# Mutating a minibinder against a UspA-like universal stress protein

The surface covered by the binder ran from a loop on the target across a neighbouring helix to the end of a strand, offering a mix of exposed backbone, nonpolar side chains and charges. The target was a UspA-like universal stress protein from Natrialbaceae, possibly a single domain of it, and the binder was a 73-residue minibinder. All structures and binding changes described here came from computation, and none was observed in an experiment.

Target sequence: MSRHVLVAVDDTEASRAAFEYALAEYPDATITVLHVFDPTHPHIYADATGGSGDRYVEFARAGRERGAALLEEVTSLAADRGREVRTVLEDGRAPGAIVDYAAEADVDHLVLGSRDGSASRLGTGSVCQTVAKRASVPVTIV

Starting binder sequence: MKVKAIQKDGLIVIEYENIDKEQLYKLIEIEKEIGARLHFDDGKYFLVMLEKDYKLSEDEGKIYINGKDPLLQ

In the starting model, the binder's strands lay over target P39 and T40 in the loop, and G53, Y56 and V57 in the helix. Around this patch, binder D9, R37, D41 and K52 formed salt bridges with target R61, D38, R55 and E90, respectively. Every mutation was made in the binder, and each step was compared with the working design, meaning the best one up to that point.

## Step 1: D41L

According to the prediction, the D41L variant bound the target better than the starting design. On the binder's third strand, D41 gave up its salt bridge with target R55, and leucine settled against target G51. Binder D42 and K44 gained hydrogen bonds to the G51 backbone, and binder H39 gained one to target Y56. Glycine leaves its backbone accessible, and an uncharged neighbour may have let the binder approach it more closely. D41L was carried forward.

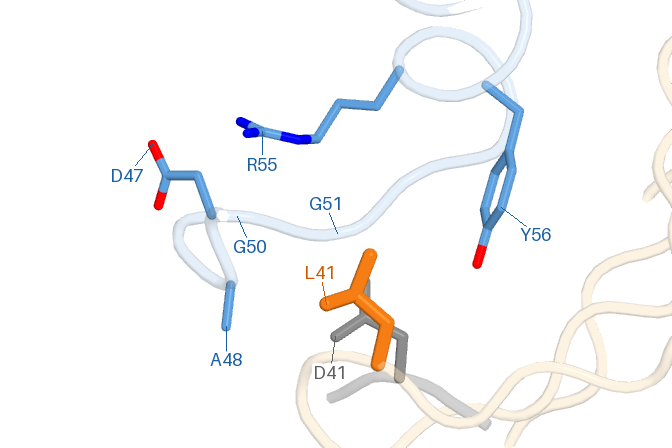
D41L near target G51, R55 and Y56, with the old side chain in gray, the new one in orange and target residues in blue. Only one of the repeated predictions is pictured each time, with dashes for its possible hydrogen bonds; the text counts only contacts that most of the models share.

## Step 2: L41H

Following L41H, the binder was predicted to hold the target about as tightly as the working design. Histidine kept the contact with target G51 and also reached target A46. A largely neutral ring apparently covered this spot as well as leucine did, so the position did not seem to require an aliphatic group. L41 stayed.

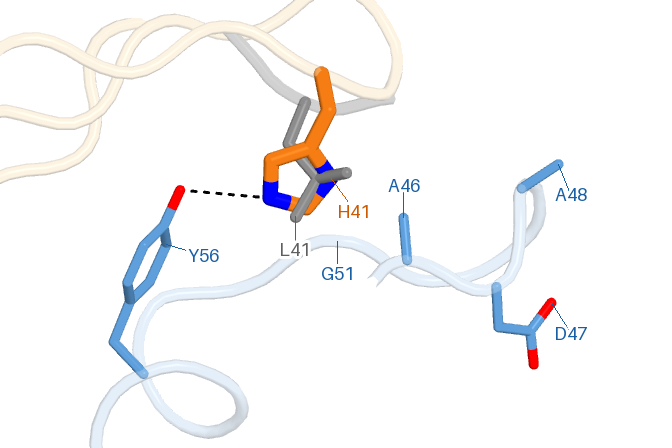
L41H beside target A46, G51 and Y56.

## Step 3: G10D

With G10D in place, predicted binding fell. G10, in the loop between the binder's first two strands, had only grazed target R64, and the variant could not be placed reliably on the target. Tight turns often rely on backbone angles that glycine adopts easily, which may have outweighed any attraction between aspartate and arginine. G10 was retained.

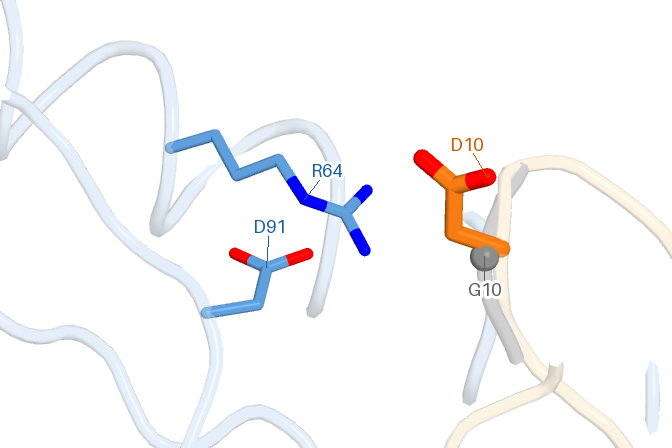
G10D with target R64 and D91.

## Step 4: L11W

My expectation from the model was that L11W weakened binding greatly. L11, on the second strand, had rested against target P39 and Y56, while the tryptophan variant had no dependable bound structure. The indole was probably too large for the space between the target's loop and helix. The mutation was dropped.

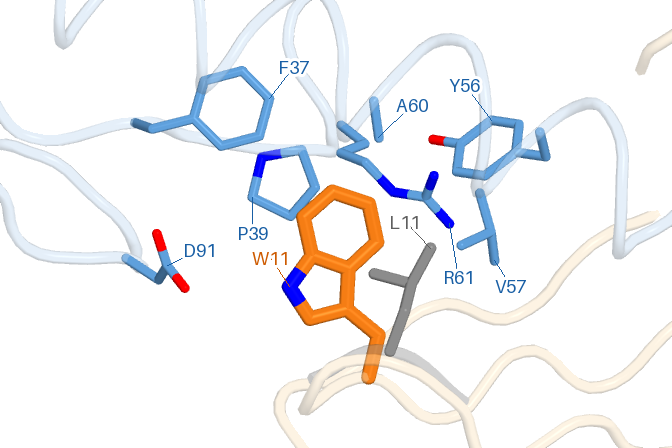
L11W among target P39, Y56, V57 and A60.

## Step 5: L50G

The prediction had the L50G variant binding far worse than the working design. On the fourth strand, L50 had covered target P39, T40 and D91. No convincing complex emerged with glycine, which likely left that surface uncovered and also made the strand more flexible. L50 was kept.

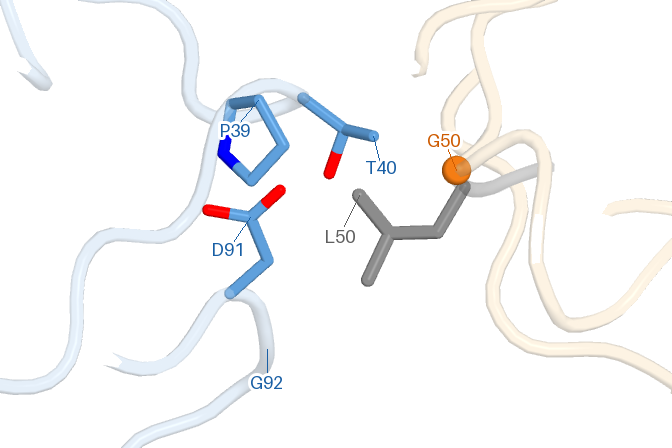
L50G opposite target P39, T40, D91 and G92.

## Step 6: E15L + L41I

After E15L + L41I, the binder was expected to bind less tightly. E15, on the second strand, had only brushed target S52 and G53, and L41 had lain against target G51. The variant's position on the target was uncertain. Either the loss of a surface charge or isoleucine's branching near the backbone could have mattered, but the pair did not separate these possibilities. Neither mutation was kept.

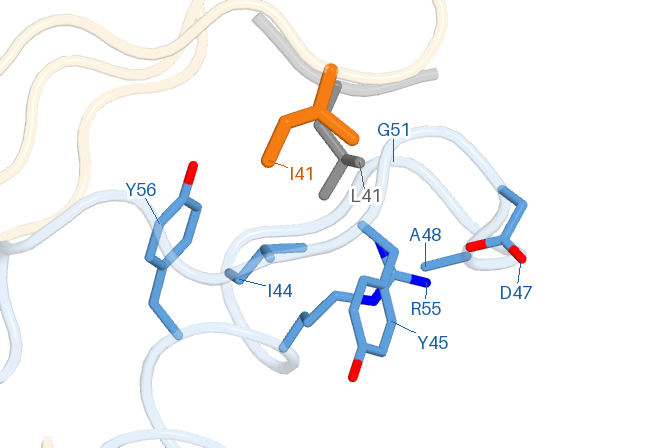
The L41I half of the pair, near target A48, G51, R55 and Y56.

## Step 7: K44A

With K44A, computed binding declined. K44, on the fourth strand, had donated a hydrogen bond to the backbone of target G51, whereas alanine made no lasting contact with the target. Lysine's reach and terminal amine plausibly helped secure this glycine-rich loop. K44 remained.

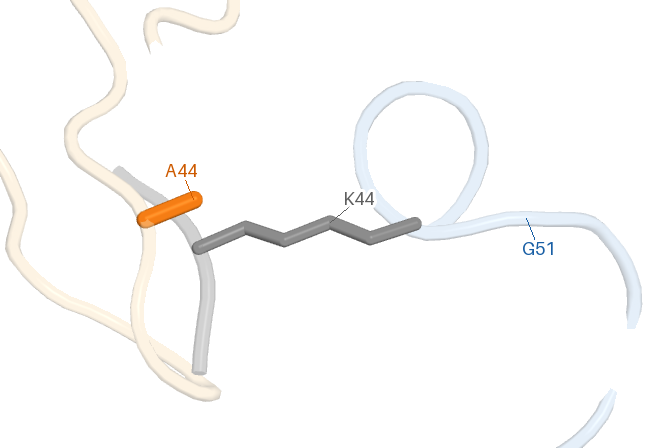
K44A next to target G51.

## Step 8: I6H

My reading of the prediction was that I6H weakened binding severely. I6, on the first strand, had sat against target G53 and D54 in the helix, and the histidine variant gave no trustworthy binding arrangement. A wide, polar ring probably fitted poorly where the strand passed so close to the helix backbone. I6H was discarded.

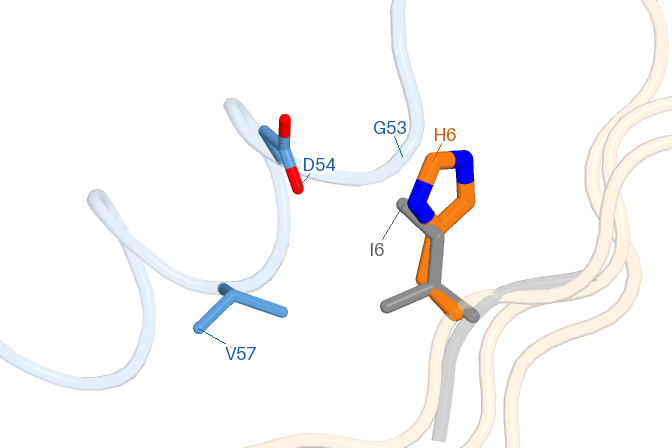
I6H facing target G53, D54 and V57.

## Step 9: D9E

According to the model, the D9E variant bound better than the working design. Both acids at this loop position touched target V57, formed a salt bridge with target R61 and made a backbone hydrogen bond to target R64. The contacts alone therefore did not explain the gain, though glutamate's extra methylene may have allowed a more relaxed salt bridge. D9E joined D41L in the working design.

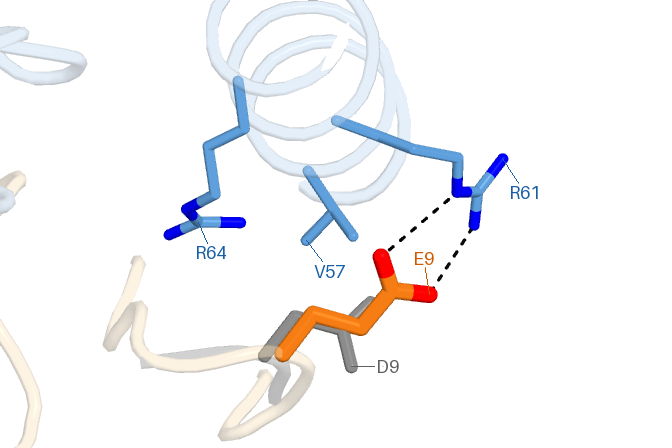
D9E with target V57, R61 and R64.

## Step 10: G35K

Following G35K, the binder was predicted to bind about as tightly as before. The backbone of loop residue G35 had hydrogen-bonded to target R93, which lysine only skimmed. Binder F46 gained contact with target G53, but binder R37 lost its packing against R93, and binder H39 lost its contact with target Y45 and its hydrogen bond to target Y56. These shifts brought no clear net change, and the working design stood.

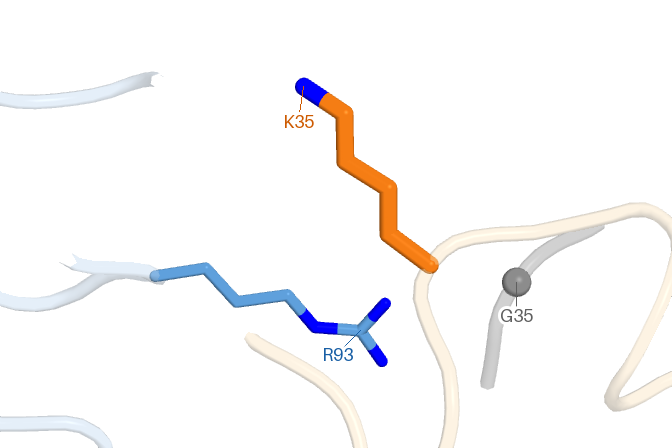
G35K beside target R93.

## Step 11: L50K

With L50K in place, modelled binding fell sharply. Leucine's contacts with target P39, T40 and D91 gave way to a complex too uncertain to interpret. Lysine might have paired with D91, but together with L50G, this result suggested that the site needed nonpolar bulk over the proline. L50 stayed.

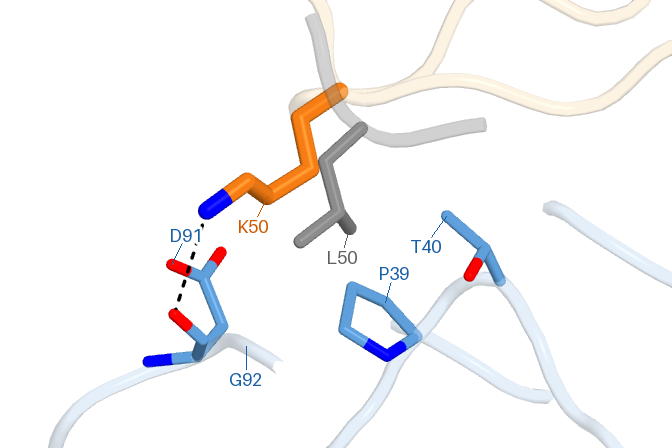
L50K near target P39, T40, D91 and G92.

## Step 12: I6Y + V48Y

My expectation from the calculation was that I6Y + V48Y weakened binding drastically. I6 had met target G53 and D54, and V48, on the fourth strand, had met target T40 and Y56. The double variant found no reliable placement. Large rings at these closely packed positions probably caused crowding, although neither could be blamed individually. Both were dropped.

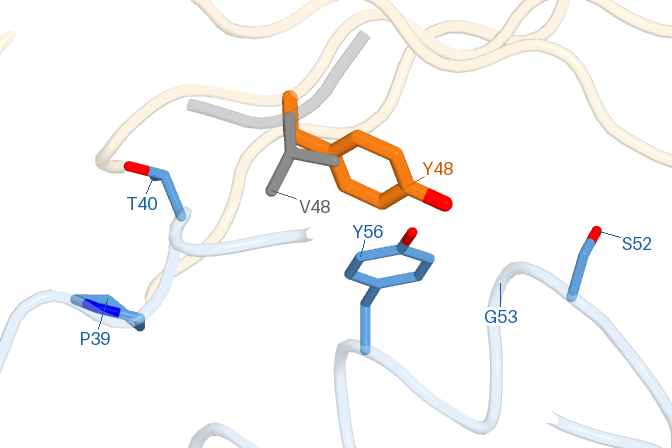
The V48Y half of the pair, near target P39, T40 and Y56.

## Step 13: M49E

The M49E variant was predicted to bind far worse than the working design. M49 had only marginal contact with target T40, yet the variant yielded no credible complex, so direct contacts explained little. Side chains alternate faces along a strand, and with binder V48 and L50 facing the target, M49 probably pointed into the binder's core, where a charge would be costly. M49 was retained.

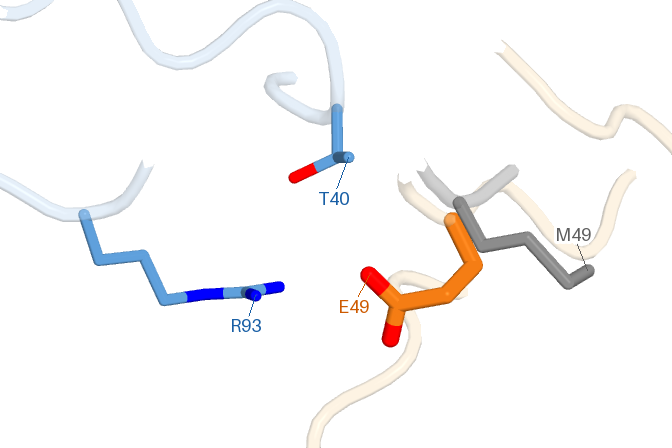
M49E with target T40 and R93.

## Step 14: D42E

Following D42E, the binder was expected to hold the target less tightly. This loop residue exchanged its hydrogen bond to the backbone of target G51 for a salt bridge with target R55. Binder F46 gained contact with target G53, but binder L11, R37 and H39 lost packing against target V57, R93 and Y45, respectively. As in step 1, the version paired with R55 fared worse, perhaps because reaching it shifted the binder. D42 stayed.

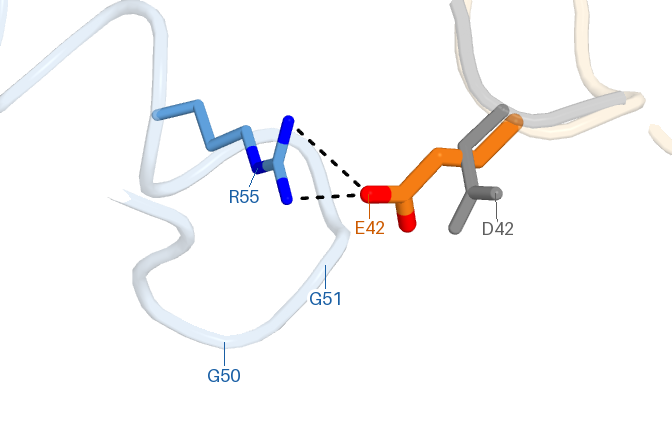
D42E near target G50, G51 and R55.

## Step 15: H39Q

With H39Q, predicted binding dropped. On the third strand, H39 had packed against target P42, Y45 and Y56 and hydrogen-bonded to Y56 and the T40 backbone. Glutamine kept only the packing against Y56, while binder L11 lost target V57 and binder L41 lost target A48 and Y56. Histidine's rigid ring seemed to combine surface coverage with well-aimed polar atoms in a way that a flexible amide could not. H39 was kept.

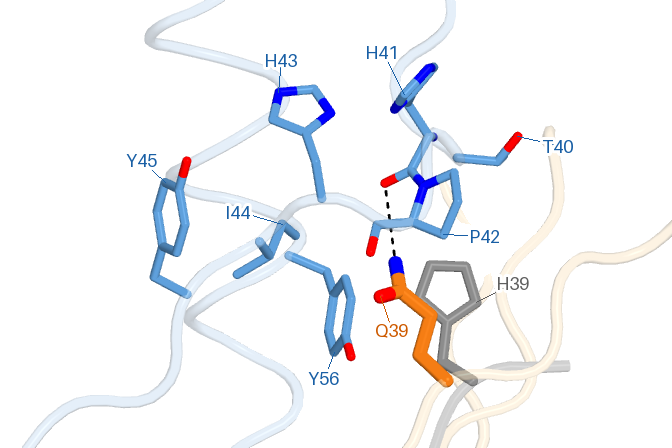
H39Q among target T40, P42, Y45 and Y56.

## Step 16: I6V

I took from the prediction that I6V strengthened binding. Valine kept the contact with target G53 but no longer touched target D54. Binder K8 formed a salt bridge with D54 and moved away from the like-charged target R61, while binder L41 lost contact with target A48. Consistent with I6H, a compact nonpolar side chain appeared to suit the narrow gap over the helix. I6V was carried forward.

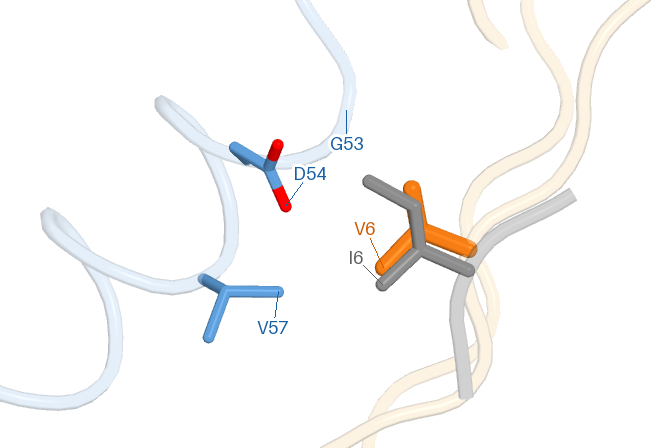
I6V facing target G53, D54 and V57.

## Step 17: E9T

According to the prediction, the E9T variant bound far worse than the working design. E9 had engaged target V57, R61 and R64, whereas threonine left the binder without a well-defined placement. Aspartate and glutamate had both formed the salt bridge with R61, so losing the negative charge was the likeliest cause. E9 remained.

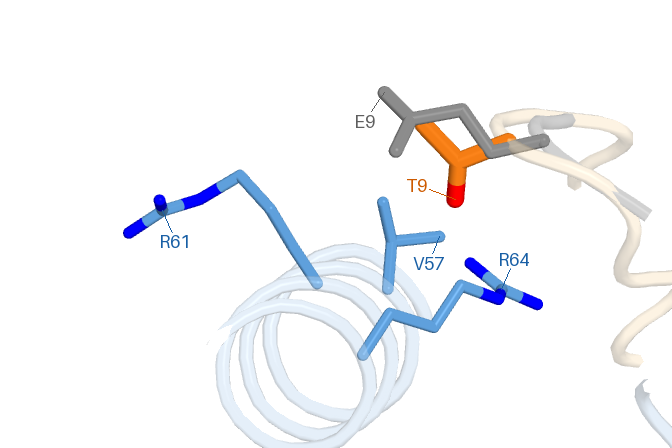
E9T with target V57, R61 and R64.

## Step 18: Y54V

After Y54V, the binder was expected to bind about as tightly as the working design. Neither side chain at this binder loop position made steady contact with the target. Binder D42 gained a hydrogen bond to the backbone of target G50, and binder K8 left target D54 and returned near target R61. The K8 salt bridge thus seemed dispensable. The working design was unchanged.

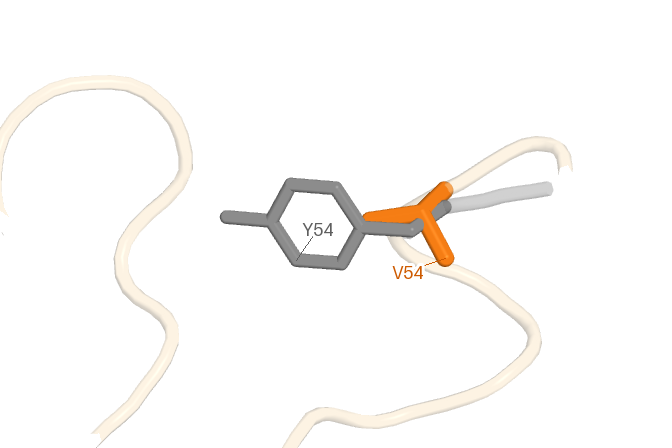
Y54V, with no target residue close enough to be drawn.

## Step 19: G35K + Y54V

With G35K + Y54V in place, predicted binding rose. K35 packed against target R93, replacing glycine's backbone hydrogen bond, and V54 remained clear of the target. Binder K8 again lost its salt bridge with target D54 and sat near target R61. Each mutation had been about neutral alone, although G35K had been tried before I6V was adopted. The contacts did not clearly explain the gain, and neither mutation could take sole credit. Both were kept.

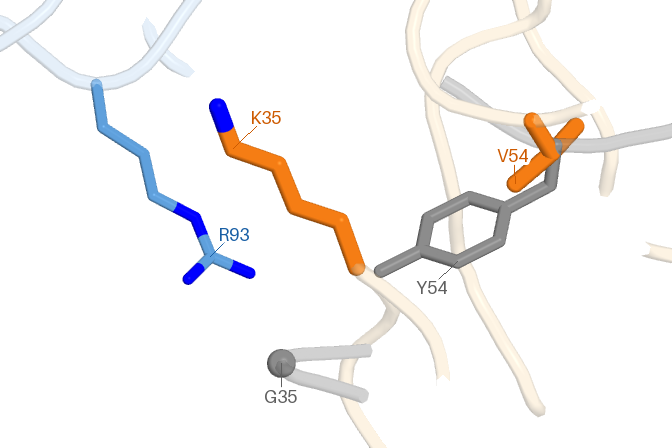
G35K + Y54V, with target R93 drawn.

## The final design and the target's preferences

The best design overall carried I6V + D9E + G35K + D41L + Y54V. It was predicted to bind far better than the starting design, with a confidently modelled interface.

Final binder sequence: MKVKAVQKEGLIVIEYENIDKEQLYKLIEIEKEIKARLHFLDGKYFLVMLEKDVKLSEDEGKIYINGKDPLLQ

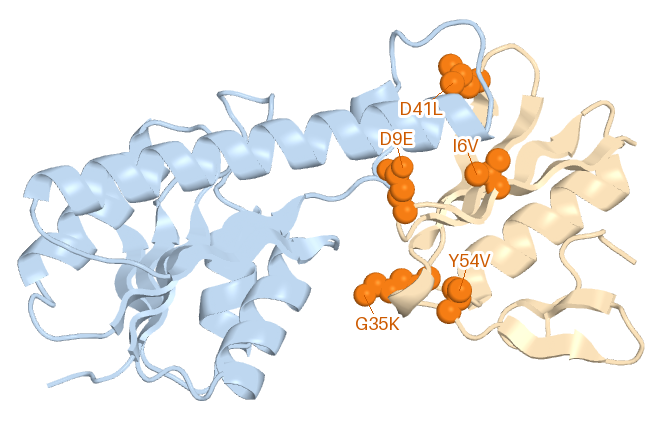
The whole final complex, with the target in pale blue, the binder in pale orange and the side chains that differ from the start as orange spheres.

The predictions favored close-fitting nonpolar side chains at the centre: valine at binder position 6 over target G53, leucine at 11 against target P39, Y56 and V57, and leucine at 50 over target P39 and D91. Binder V13, F46 and V48 completed the cover around target Y56, though none was varied alone.

Around that centre, the models favored an acid at binder position 9 for target R61, preferably glutamate, and histidine at 39 for target T40, P42, Y45 and Y56. The target's G51 loop was best served by leucine or histidine at binder position 41, with D42 and K44 hydrogen-bonding to its backbone. K35 and V54 were favored only as a pair.

The predictions argued against larger rings at binder positions 6 and 11, glycine or lysine at 50, and an acid in place of G10 or M49. They also disfavored seeking a salt bridge with target R55 at the expense of close contact with the G51 loop.